The target is a bacterial LIM zinc-binding domain-containing protein, or one domain of it, with the sequence: MADWRLFNQENYLKDQRLKFQSFVIEHESWDHDHCSFCFARISPYDIEVAYCTEDGHHWICPDCYEDFKDQFNWTLIKE

The starting binder is an antibody Fv, made of heavy and light variable domains: VH: DVQLQESGPGLVKPSQSLSLTCSVTGYSITRGYDWSWIRQFPGNKLEWMGYISYDGDTNFNPSLKSRFSITRDTSKNQFFLKLNSVTTEDTATYYCTRSMHGRGPFDFWGQGTSVTVSS VL: DIQLTQTTSSLSASLGDRVTISCRASQDINGYLNWYQQKPDGTVKLLIYYTSHLQSGVPSRFTASGSGRDYSLAISNLEQEDIATYFCQQNFQPPYTFGGGTKLEIK

Computed backbone of the complex, before any changes:
């Protein structure tokens, strides 16, 4: 199990509820975020639609979601 | 874009305390990252001093633990270094930086601020 | 603590050359090795993370590889802007540590 994307994320991402949603720039000073696993940019101009924790703090790109969803036991919420 | 900027006095006398501020724009310090201080000594050696995490938890280099603390003001989006009982060996350029929580690399750095400890 | 050794402290090379910078860890760090560029004015940029992954905005002429204890950074087709000091850094376990740096000069 030597996936370079994995480190201590289970401490804060395991069993989380996720929304599949567009990243929206609500403040000029916060115009992007990054995937919690691979650091891919999440923004209206990069990966626009991705998974986000319910509290809005952590984003997960579609590829990493598919790769890790079983390990992290994520629940997808509909909007 | 994320920007970090160090500020504080450039000269501190031995035995006093060093206090520095890192001001962060473009990202909230309460979101998902560990916020670190790193210093570079004359001769280029880099030393990770410690971090304060997005949730307020801290982790310090054991070599500094008794003299060193990190605090934050989330309303100003700032975090702070305090290093007590400084000596000339604490003369360095101090950087603030961040890493994705859980072993991420240091992806954005401040410009660095030079601190000299001298009589 | 994990020590990182960059045995070459300085390199001199010509424009267009390819150079390789080595970094050796005191123990297996399982690929948790990053590379940073520090320009002469002191500014620091992440180049490579987790052995070989290129940070966004970094030119593709920067490549890296390694495993276990042994890691390297390669810079192809050297340009004037590559004048800098290059540091390896491990994030396998705290305290996080850096190599001593390799200063690259273009002659």
């Amino acid at each position: 199990m030597a996936d370079w994307r994995l480190f201590n994320q289970e401490n804060y991402l395991k069993d989380q509820r996720l929304k599949f949603q567009s990243f929206v720039i609500e403040h000029e000073s916060w115009d992007h975020d990054h995937c919690s696993f691979c650091f891919a940019r999440i923004s209206p101009y990069d990966i626009e639609v991705a998974y986000c924790t319910e509290d809005g703090h952590h984003w997960i790109c579609p590829d990493c979601y598919e790769d890790f969803k079983d390990q992290f036991n994520w629940t997808l919420i509909k909007e | 874009d994320v920007q970090l900027q160090e500020s504080g006095p450039g000269l501190v006398k031995p035995s006093q305390s060093l206090s520095l501020t890192c001001s962060v724009t473009g990202y909230s310090i309460t979101r998902g990252y560990d916020w670190s201080w790193i210093r570079q000594f004359p001769g280029n050696k880099l030393e990770w001093m410690g971090y304060i995490s997005y949730d307020g938890d801290t982790n310090f280099n054991p070599s500094l633990k008794s003299r060193f603390s990190i605090t934050r003001d989330t309303s100003k989006n700032q975090f702070f270094l305090k290093l007590n009982s400084v000596t000339t060996e604490d003369t360095a350029t101090y950087y603030c930086t961040r890493s994705m929580h859980g072993r991420g690399p240091f992806d954005f750095w401040g410009q660095g601020t030079s601190v000299t400890v001298s009589s | 603590d994990i020590q990182l050794t960059q045995t070459t402290s300085s390199l001199s090379a010509s424009l267009g050359d390819r150079v390789t910078i080595s970094c050796r860890a005191s123990q297996d760090i399982n690929g948790y090795l990053n590379w940073y560029q520090q320009k002469p004015d002191g500014t620091v940029k992440l180049l490579i993370y987790y052995t070989s992954h290129l940070q966004s905005g970094v030119p593709s002429r920067f490549t890296a590889s390694g495993s276990g204890r042994d890691y390297s950074l390669a810079i192809s087709n050297l340009e004037q802007e590559d004048i800098a000091t290059y540091f390896c850094q491990q994030n396998f376990q705290p305290p996080y540590t850096f190599g001593g740096g390799t200063k690259l000069e273009i002659k």

The site on the target combines Trp4, Leu6, Phe7 and the helical Tyr12 with a loop and strand stretch from Ser29 to Phe39, plus Arg41 and Gly56 to His58. Residues are numbered sequentially along each chain, and antibody residues are marked heavy or light. All structures and binding changes are computed, reflecting how a prediction rates each variant's interface, and none is measured. Each variant is made from, and compared with, the best design so far, called the parent sequence.

The first variant carries heavy R103W in CDR-H3, and predicted affinity rises. The starting antibody has no reliably modelled position on the target. With tryptophan, the loop lies against the target's Trp4, Phe7, Cys38 and Phe39 and hydrogen bonds to the backbone of Phe37. A broad indole ring plausibly suits this hydrophobic patch better than a charged arginine does. The mutation is kept.

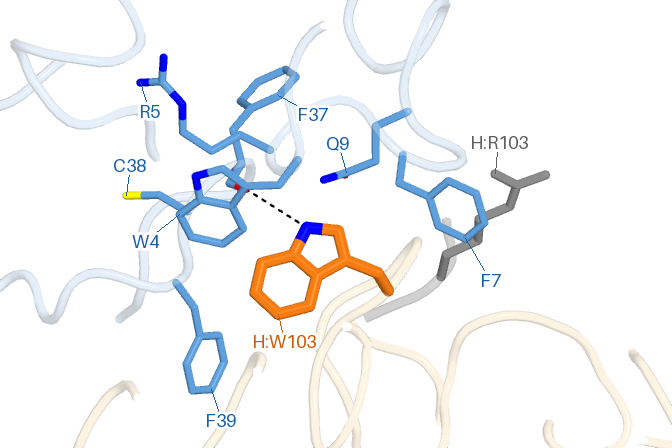
Heavy R103W near target Trp4, Phe7, Phe37, Cys38 and Phe39, with the old side chain gray, the new one orange and the target blue. Only one of the repeated predictions is pictured each time, with dashes for its possible hydrogen bonds; some don't hold up in repeat predictions, and the text doesn't count them.

Heavy R31I in CDR-H1 and heavy M100L in CDR-H3 come next, and together they strengthen predicted binding. Heavy Ile31 retains the arginine's contacts with target Trp30 and His57 but gives up its hydrogen bond to the Gly56 backbone. Heavy Leu100 stays against target Phe39 and exchanges Ser36 for His34. Heavy Thr30 and Tyr54 also form new hydrogen bonds, to target His57 and His58 respectively. Compact hydrophobic side chains may fit these rings well, though neither mutation can be credited separately. Both join the parent sequence.

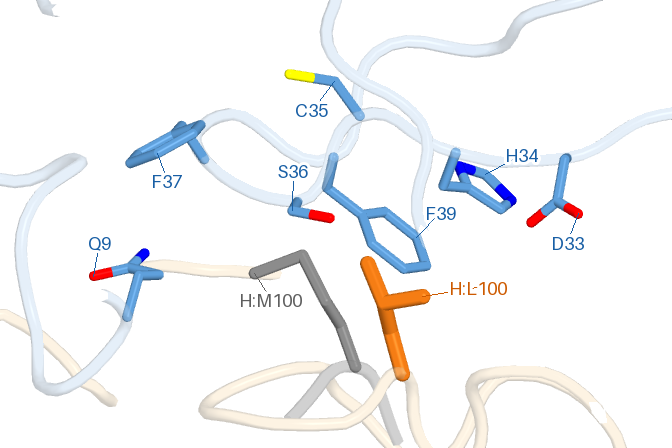
Heavy M100L beside target His34, Ser36 and Phe39.

When heavy L100I is paired with the framework mutation light Y49F, computed binding goes down sharply. Both new residues preserve the old contacts, and the isoleucine adds target Ser36. However, heavy His101 leaves target His58, and heavy Trp103 leaves Phe37 and Cys38 while reaching Gln9. Isoleucine branches close to the backbone and may displace the loop, but this pair cannot establish the cause. Neither is kept.

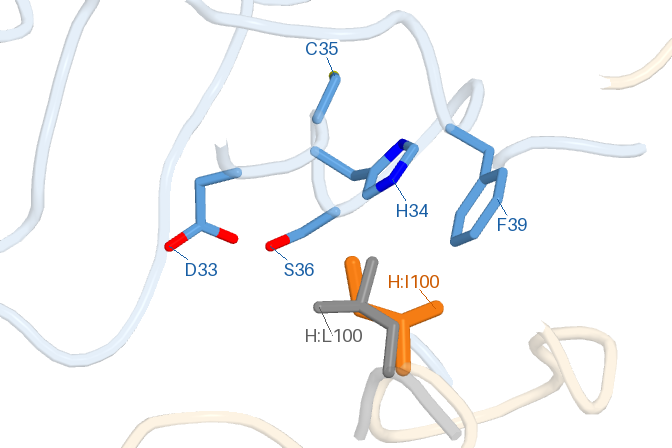
Heavy L100I beside target His34, Ser36 and Phe39.

With heavy P105L in CDR-H3, predicted binding is much stronger. Proline and leucine both touch target Phe39, and the contact changes lie elsewhere. Heavy Trp103 moves its hydrogen bond from the target's Phe37 backbone to that of Ser36, heavy Gly32 replaces Thr30 as the backbone partner of target His57, and light Tyr32 leaves target Phe7. Removing proline's constraint may let the loop settle while leaving a hydrophobic group on Phe39. This variant becomes the parent sequence.

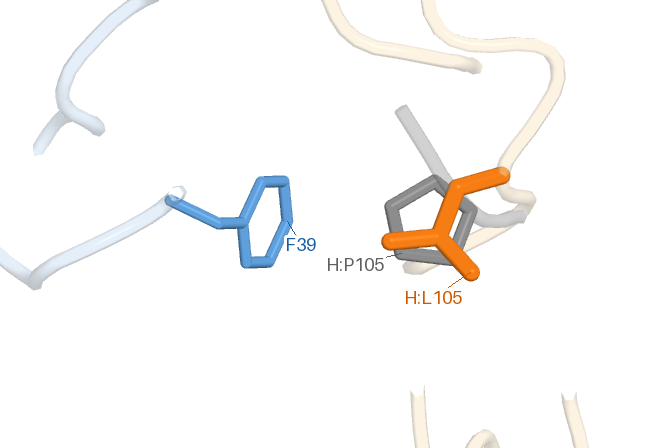
Heavy P105L next to target Phe39.

Heavy D107N, also in CDR-H3, is expected to hurt considerably. The amide touches target Phe39 just as the carboxylate does. Elsewhere, heavy Trp103 loses target Phe7, which light Tyr32 and Phe92 now meet, and CDR-H1 loses contacts with Trp30 and Asp33. The local contact does not explain the drop; the charge may help hold the loop's shape. Aspartate stays.

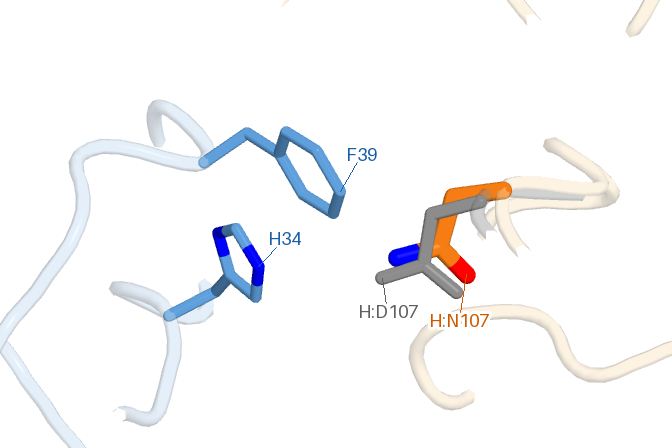
Heavy D107N near target His34 and Phe39.

Predicted affinity falls with heavy Y54T in CDR-H2. Tyrosine rests against target His57 and His58 and hydrogen bonds to the latter, whereas threonine only grazes His57. The bond from heavy Gly32 to His57 also disappears. Threonine has a hydroxyl, but apparently lacks the reach and flat surface that these histidines favor. Tyrosine is retained.

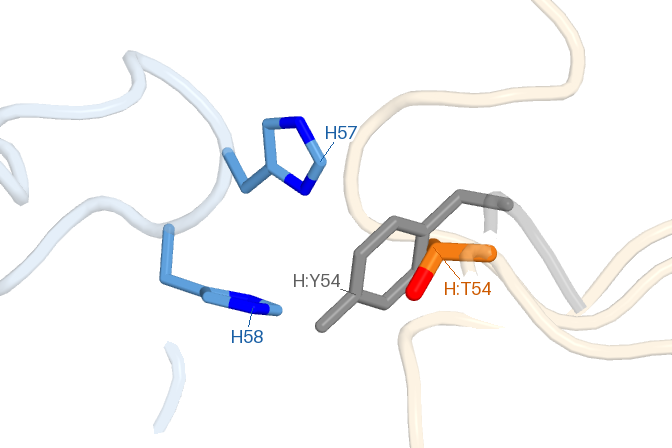
Heavy Y54T beside target His57 and His58.

Heavy H101L in CDR-H3 makes predicted binding much weaker. The histidine contacts target Tyr12 and His58, and its backbone hydrogen bonds to Tyr12. Leucine keeps only the packing against Tyr12, while heavy Gly32 and Leu100 lose target His57 and His34 respectively. A flat, polar ring seems to bridge this part of the site better than an aliphatic group, and histidine remains.

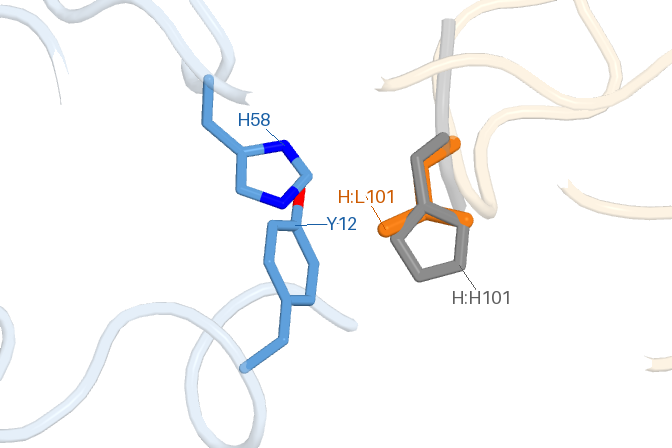
Heavy H101L with target Tyr12 and His58.

Light Y49F, now on its own, leaves computed binding about the same. Either ring lies against target Phe39, so the hydroxyl appears dispensable. This makes heavy L100I the likelier cause of the earlier paired loss, although the parent sequence has since changed. The mutation is not adopted.

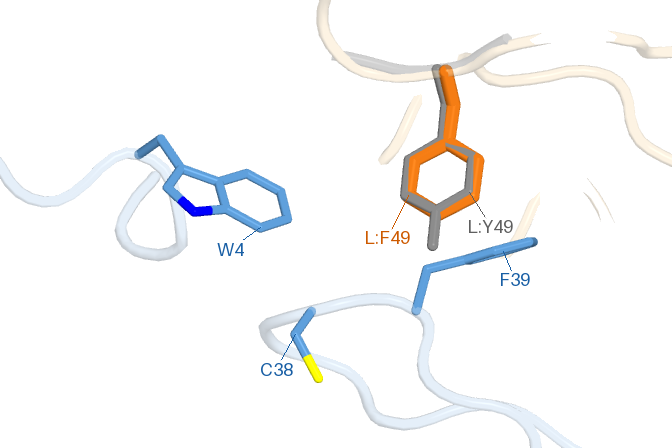
Light Y49F near target Trp4, Cys38 and Phe39.

Combining heavy H101F with heavy W103Q lowers predicted affinity steeply. Phenylalanine reproduces the histidine's contacts with target Tyr12 and His58. Glutamine keeps the hydrogen bond to the Ser36 backbone, but of the tryptophan's wide hydrophobic footprint only Phe7 remains. Lost packing is a plausible cause, though the pair leaves each mutation's share uncertain. Both are discarded.

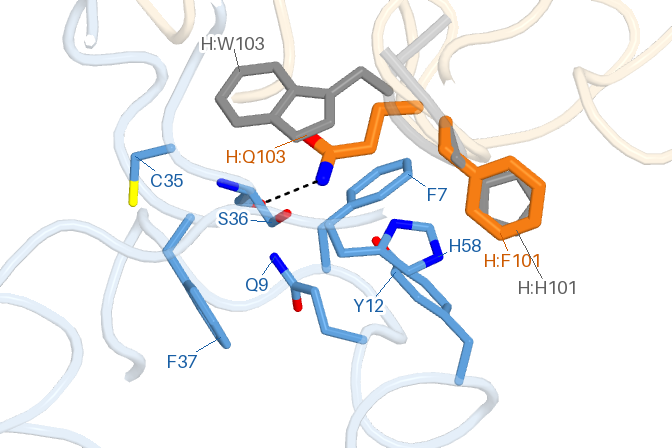
Heavy H101F and W103Q among target Phe7, Tyr12, Ser36, Phe37 and His58.

The next variant joins heavy Y54R to light Y50A in CDR-L2, and computed binding goes far down. Arginine touches and hydrogen bonds to target His57 but abandons His58, and heavy Gly32 loses its own bond to His57. Alanine still meets target Trp4, with less surface than tyrosine offers. Losing His58 echoes the threonine variant, but either mutation could contribute, and neither is carried forward.

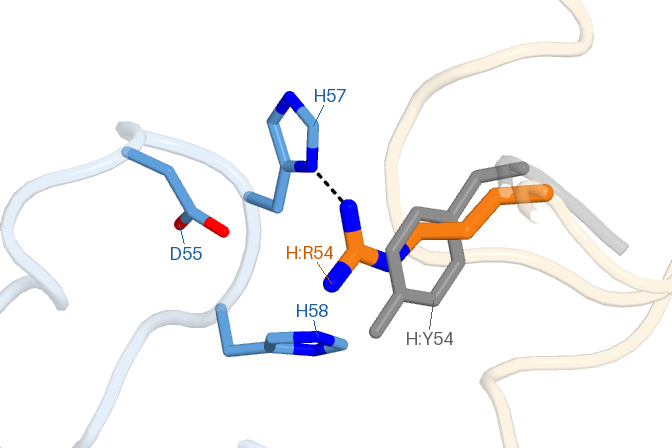
Heavy Y54R near target Asp55, His57 and His58.

Heavy R98Q, at the base of CDR-H3, has little effect on predicted binding. Arginine only brushes target His32, and glutamine makes no lasting contact. Heavy Tyr27 lets go of target Asp33 and heavy Ile31 of His57, suggesting some tolerance in these CDR-H1 contacts. The parent sequence is unchanged.

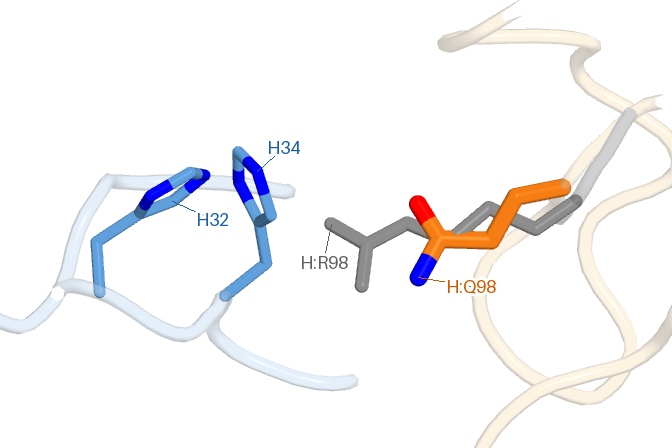
Heavy R98Q near target His32 and His34.

Predicted affinity also holds steady with light S56N in CDR-L2. Serine and asparagine both lie against target Arg41, so this edge of the site seems to accept either small polar side chain. Serine stays.

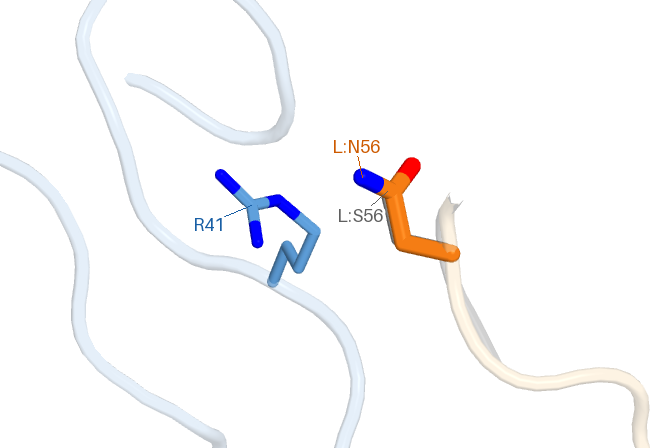
Light S56N beside target Arg41.

Heavy G32R in CDR-H1 is expected to hurt binding badly. Glycine contributes a backbone hydrogen bond to target His57. Arginine makes a salt bridge with Asp33, bonds to the Gly56 and His57 backbones and reaches Trp59. Yet heavy Ser28, Leu100 and His101 lose target Trp30, His34 and His58 respectively. Attractive new contacts apparently cannot repay the disturbance of fitting a side chain here, and the variant is set aside.

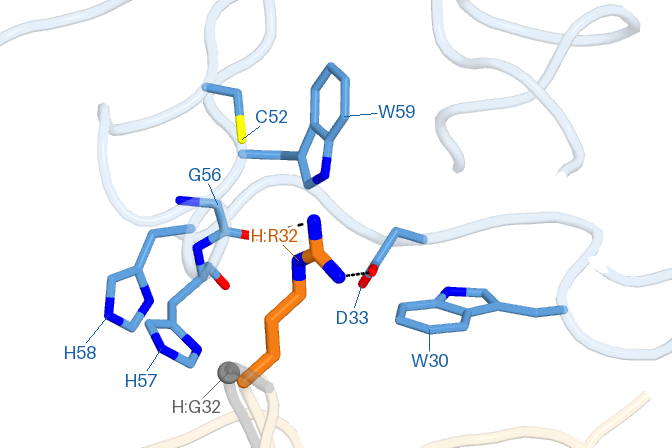
Heavy G32R among target Asp33, Gly56, His57 and Trp59.

With light Y50V, computed binding is essentially unchanged. Valine takes over the tyrosine's contact with target Trp4, although heavy Trp103 no longer reaches that residue. An aromatic ring thus seems optional here, but with no gain the parent sequence keeps tyrosine.

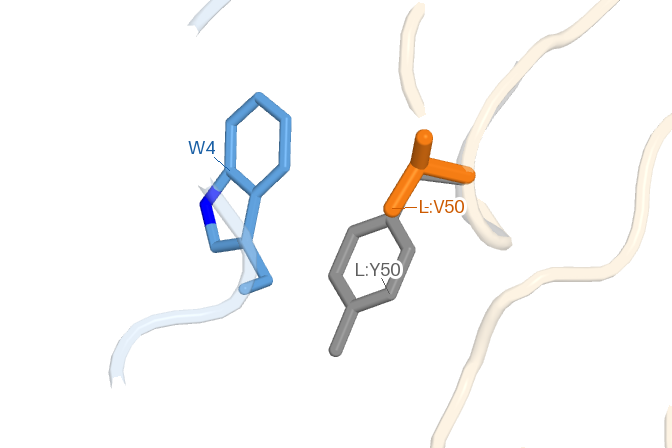
Light Y50V next to target Trp4.

Heavy G32A makes predicted binding far weaker. Alanine sits only loosely against target His57 and His58, the backbone hydrogen bond to His57 is gone, and heavy His101 again loses His58. Since a methyl group and an arginine both cost so much, the position probably needs glycine's small size or its backbone freedom. Glycine remains.

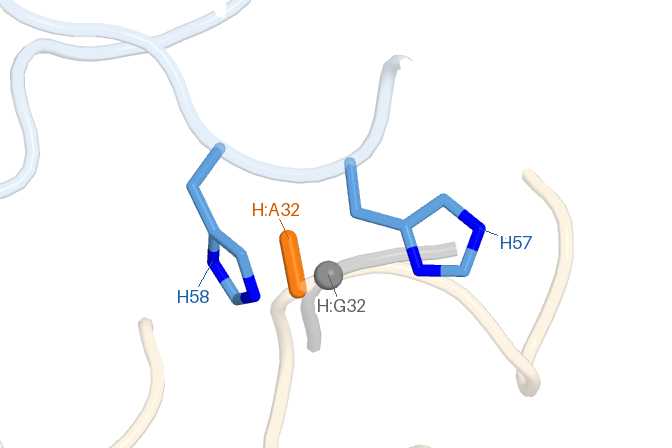
Heavy G32A beside target His57 and His58.

Heavy W103Q alone lowers predicted affinity. Glutamine preserves the hydrogen bond to the target's Ser36 backbone but none of the packing from Trp4 and Phe7 across to Phe39, which suggests that the indole's surface matters. The loss is smaller than it is alongside heavy H101F, so that phenylalanine probably adds harm despite matching histidine's contacts. Tryptophan is retained.

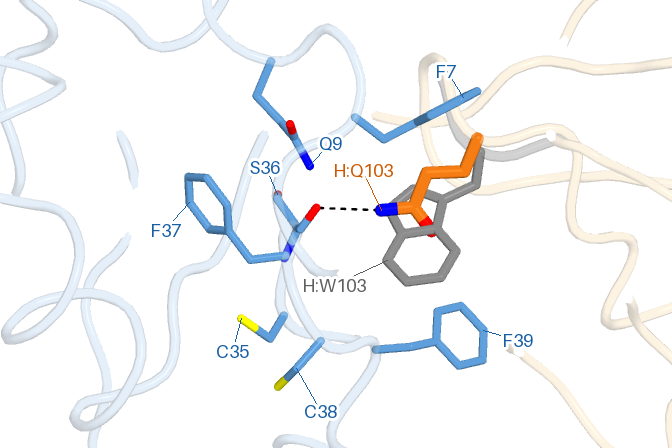
Heavy W103Q near target Phe7, Ser36, Phe37, Cys38 and Phe39.

Heavy Y27F in CDR-H1 is expected to be roughly neutral. The ring stays against target Trp30 but loses its contact and hydrogen bond with Asp33, which heavy Tyr33 now packs against. As the heavy R98Q variant also suggests, this bond appears expendable. The mutation is not taken up.

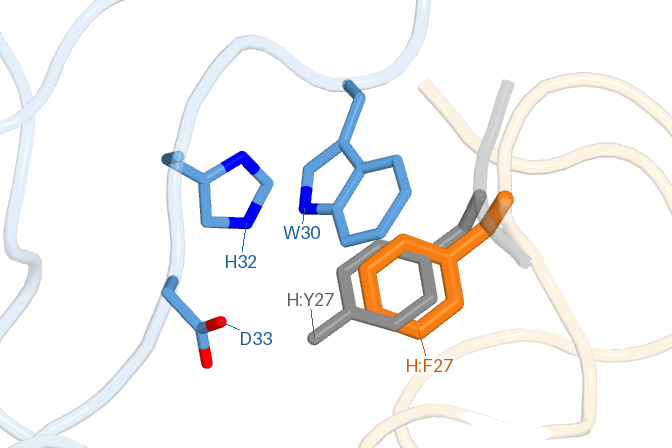
Heavy Y27F near target Trp30 and Asp33.

With heavy T30L in CDR-H1 and heavy L100H together, computed binding drops markedly. Position 30 only skims target His57 as either residue. Heavy His100 keeps target Phe39 but trades His34 for Ser36, bonding to its backbone. Heavy Trp103 loses its packing against Ser36, and the backbone bonds from heavy Gly32 and His101 vanish. The histidine may disturb its loop neighbors, though the leucine's part is unresolved. Neither is kept.

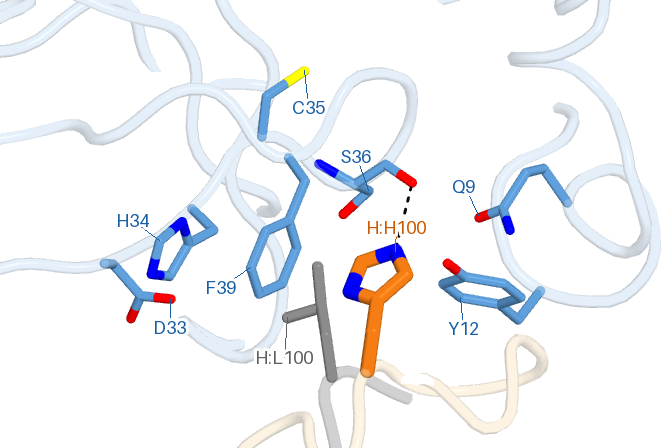
Heavy L100H near target Tyr12, His34, Ser36 and Phe39.

The best design overall carries heavy R31I, M100L, R103W and P105L, with the light chain unchanged. Its predicted binding is far stronger than that of the starting antibody, and its interface is confidently modelled. Its sequence is: VH: DVQLQESGPGLVKPSQSLSLTCSVTGYSITIGYDWSWIRQFPGNKLEWMGYISYDGDTNFNPSLKSRFSITRDTSKNQFFLKLNSVTTEDTATYYCTRSLHGWGLFDFWGQGTSVTVSS VL: DIQLTQTTSSLSASLGDRVTISCRASQDINGYLNWYQQKPDGTVKLLIYYTSHLQSGVPSRFTASGSGRDYSLAISNLEQEDIATYFCQQNFQPPYTFGGGTKLEIK

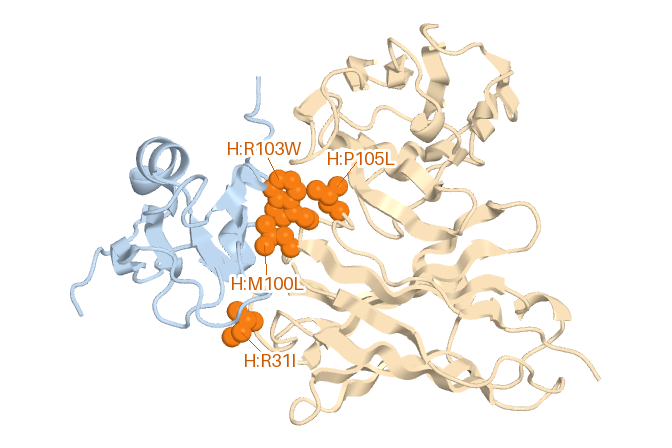
The final complex, with the target pale blue, the antibody pale orange and the side chains that differ from the start as orange spheres.

The predictions favor a binder that covers the target's aromatic surface mainly with the heavy chain. In CDR-H3, they favor a large aromatic at heavy 103 for the patch formed by target Trp4, Phe7 and Phe37 to Phe39, leucines at heavy 100 and 105 against Phe39, and aspartate at heavy 107. Around target Tyr12, His57 and His58, they favor heavy His101, Tyr54 and Gly32, with heavy Ile31 reaching across to Trp30. Heavy 27 and 98 and light 49, 50 and 56 accept the substitutions tried singly, without predicted gain.

The changes to avoid are any side chain at heavy 32, a polar replacement for heavy Trp103, removal of the charge at heavy 107 and, with less certainty, isoleucine or histidine at heavy 100. Above all, the predictions favor keeping the contacts with target His34, His57 and His58 intact, even over a new salt bridge or hydrogen bond.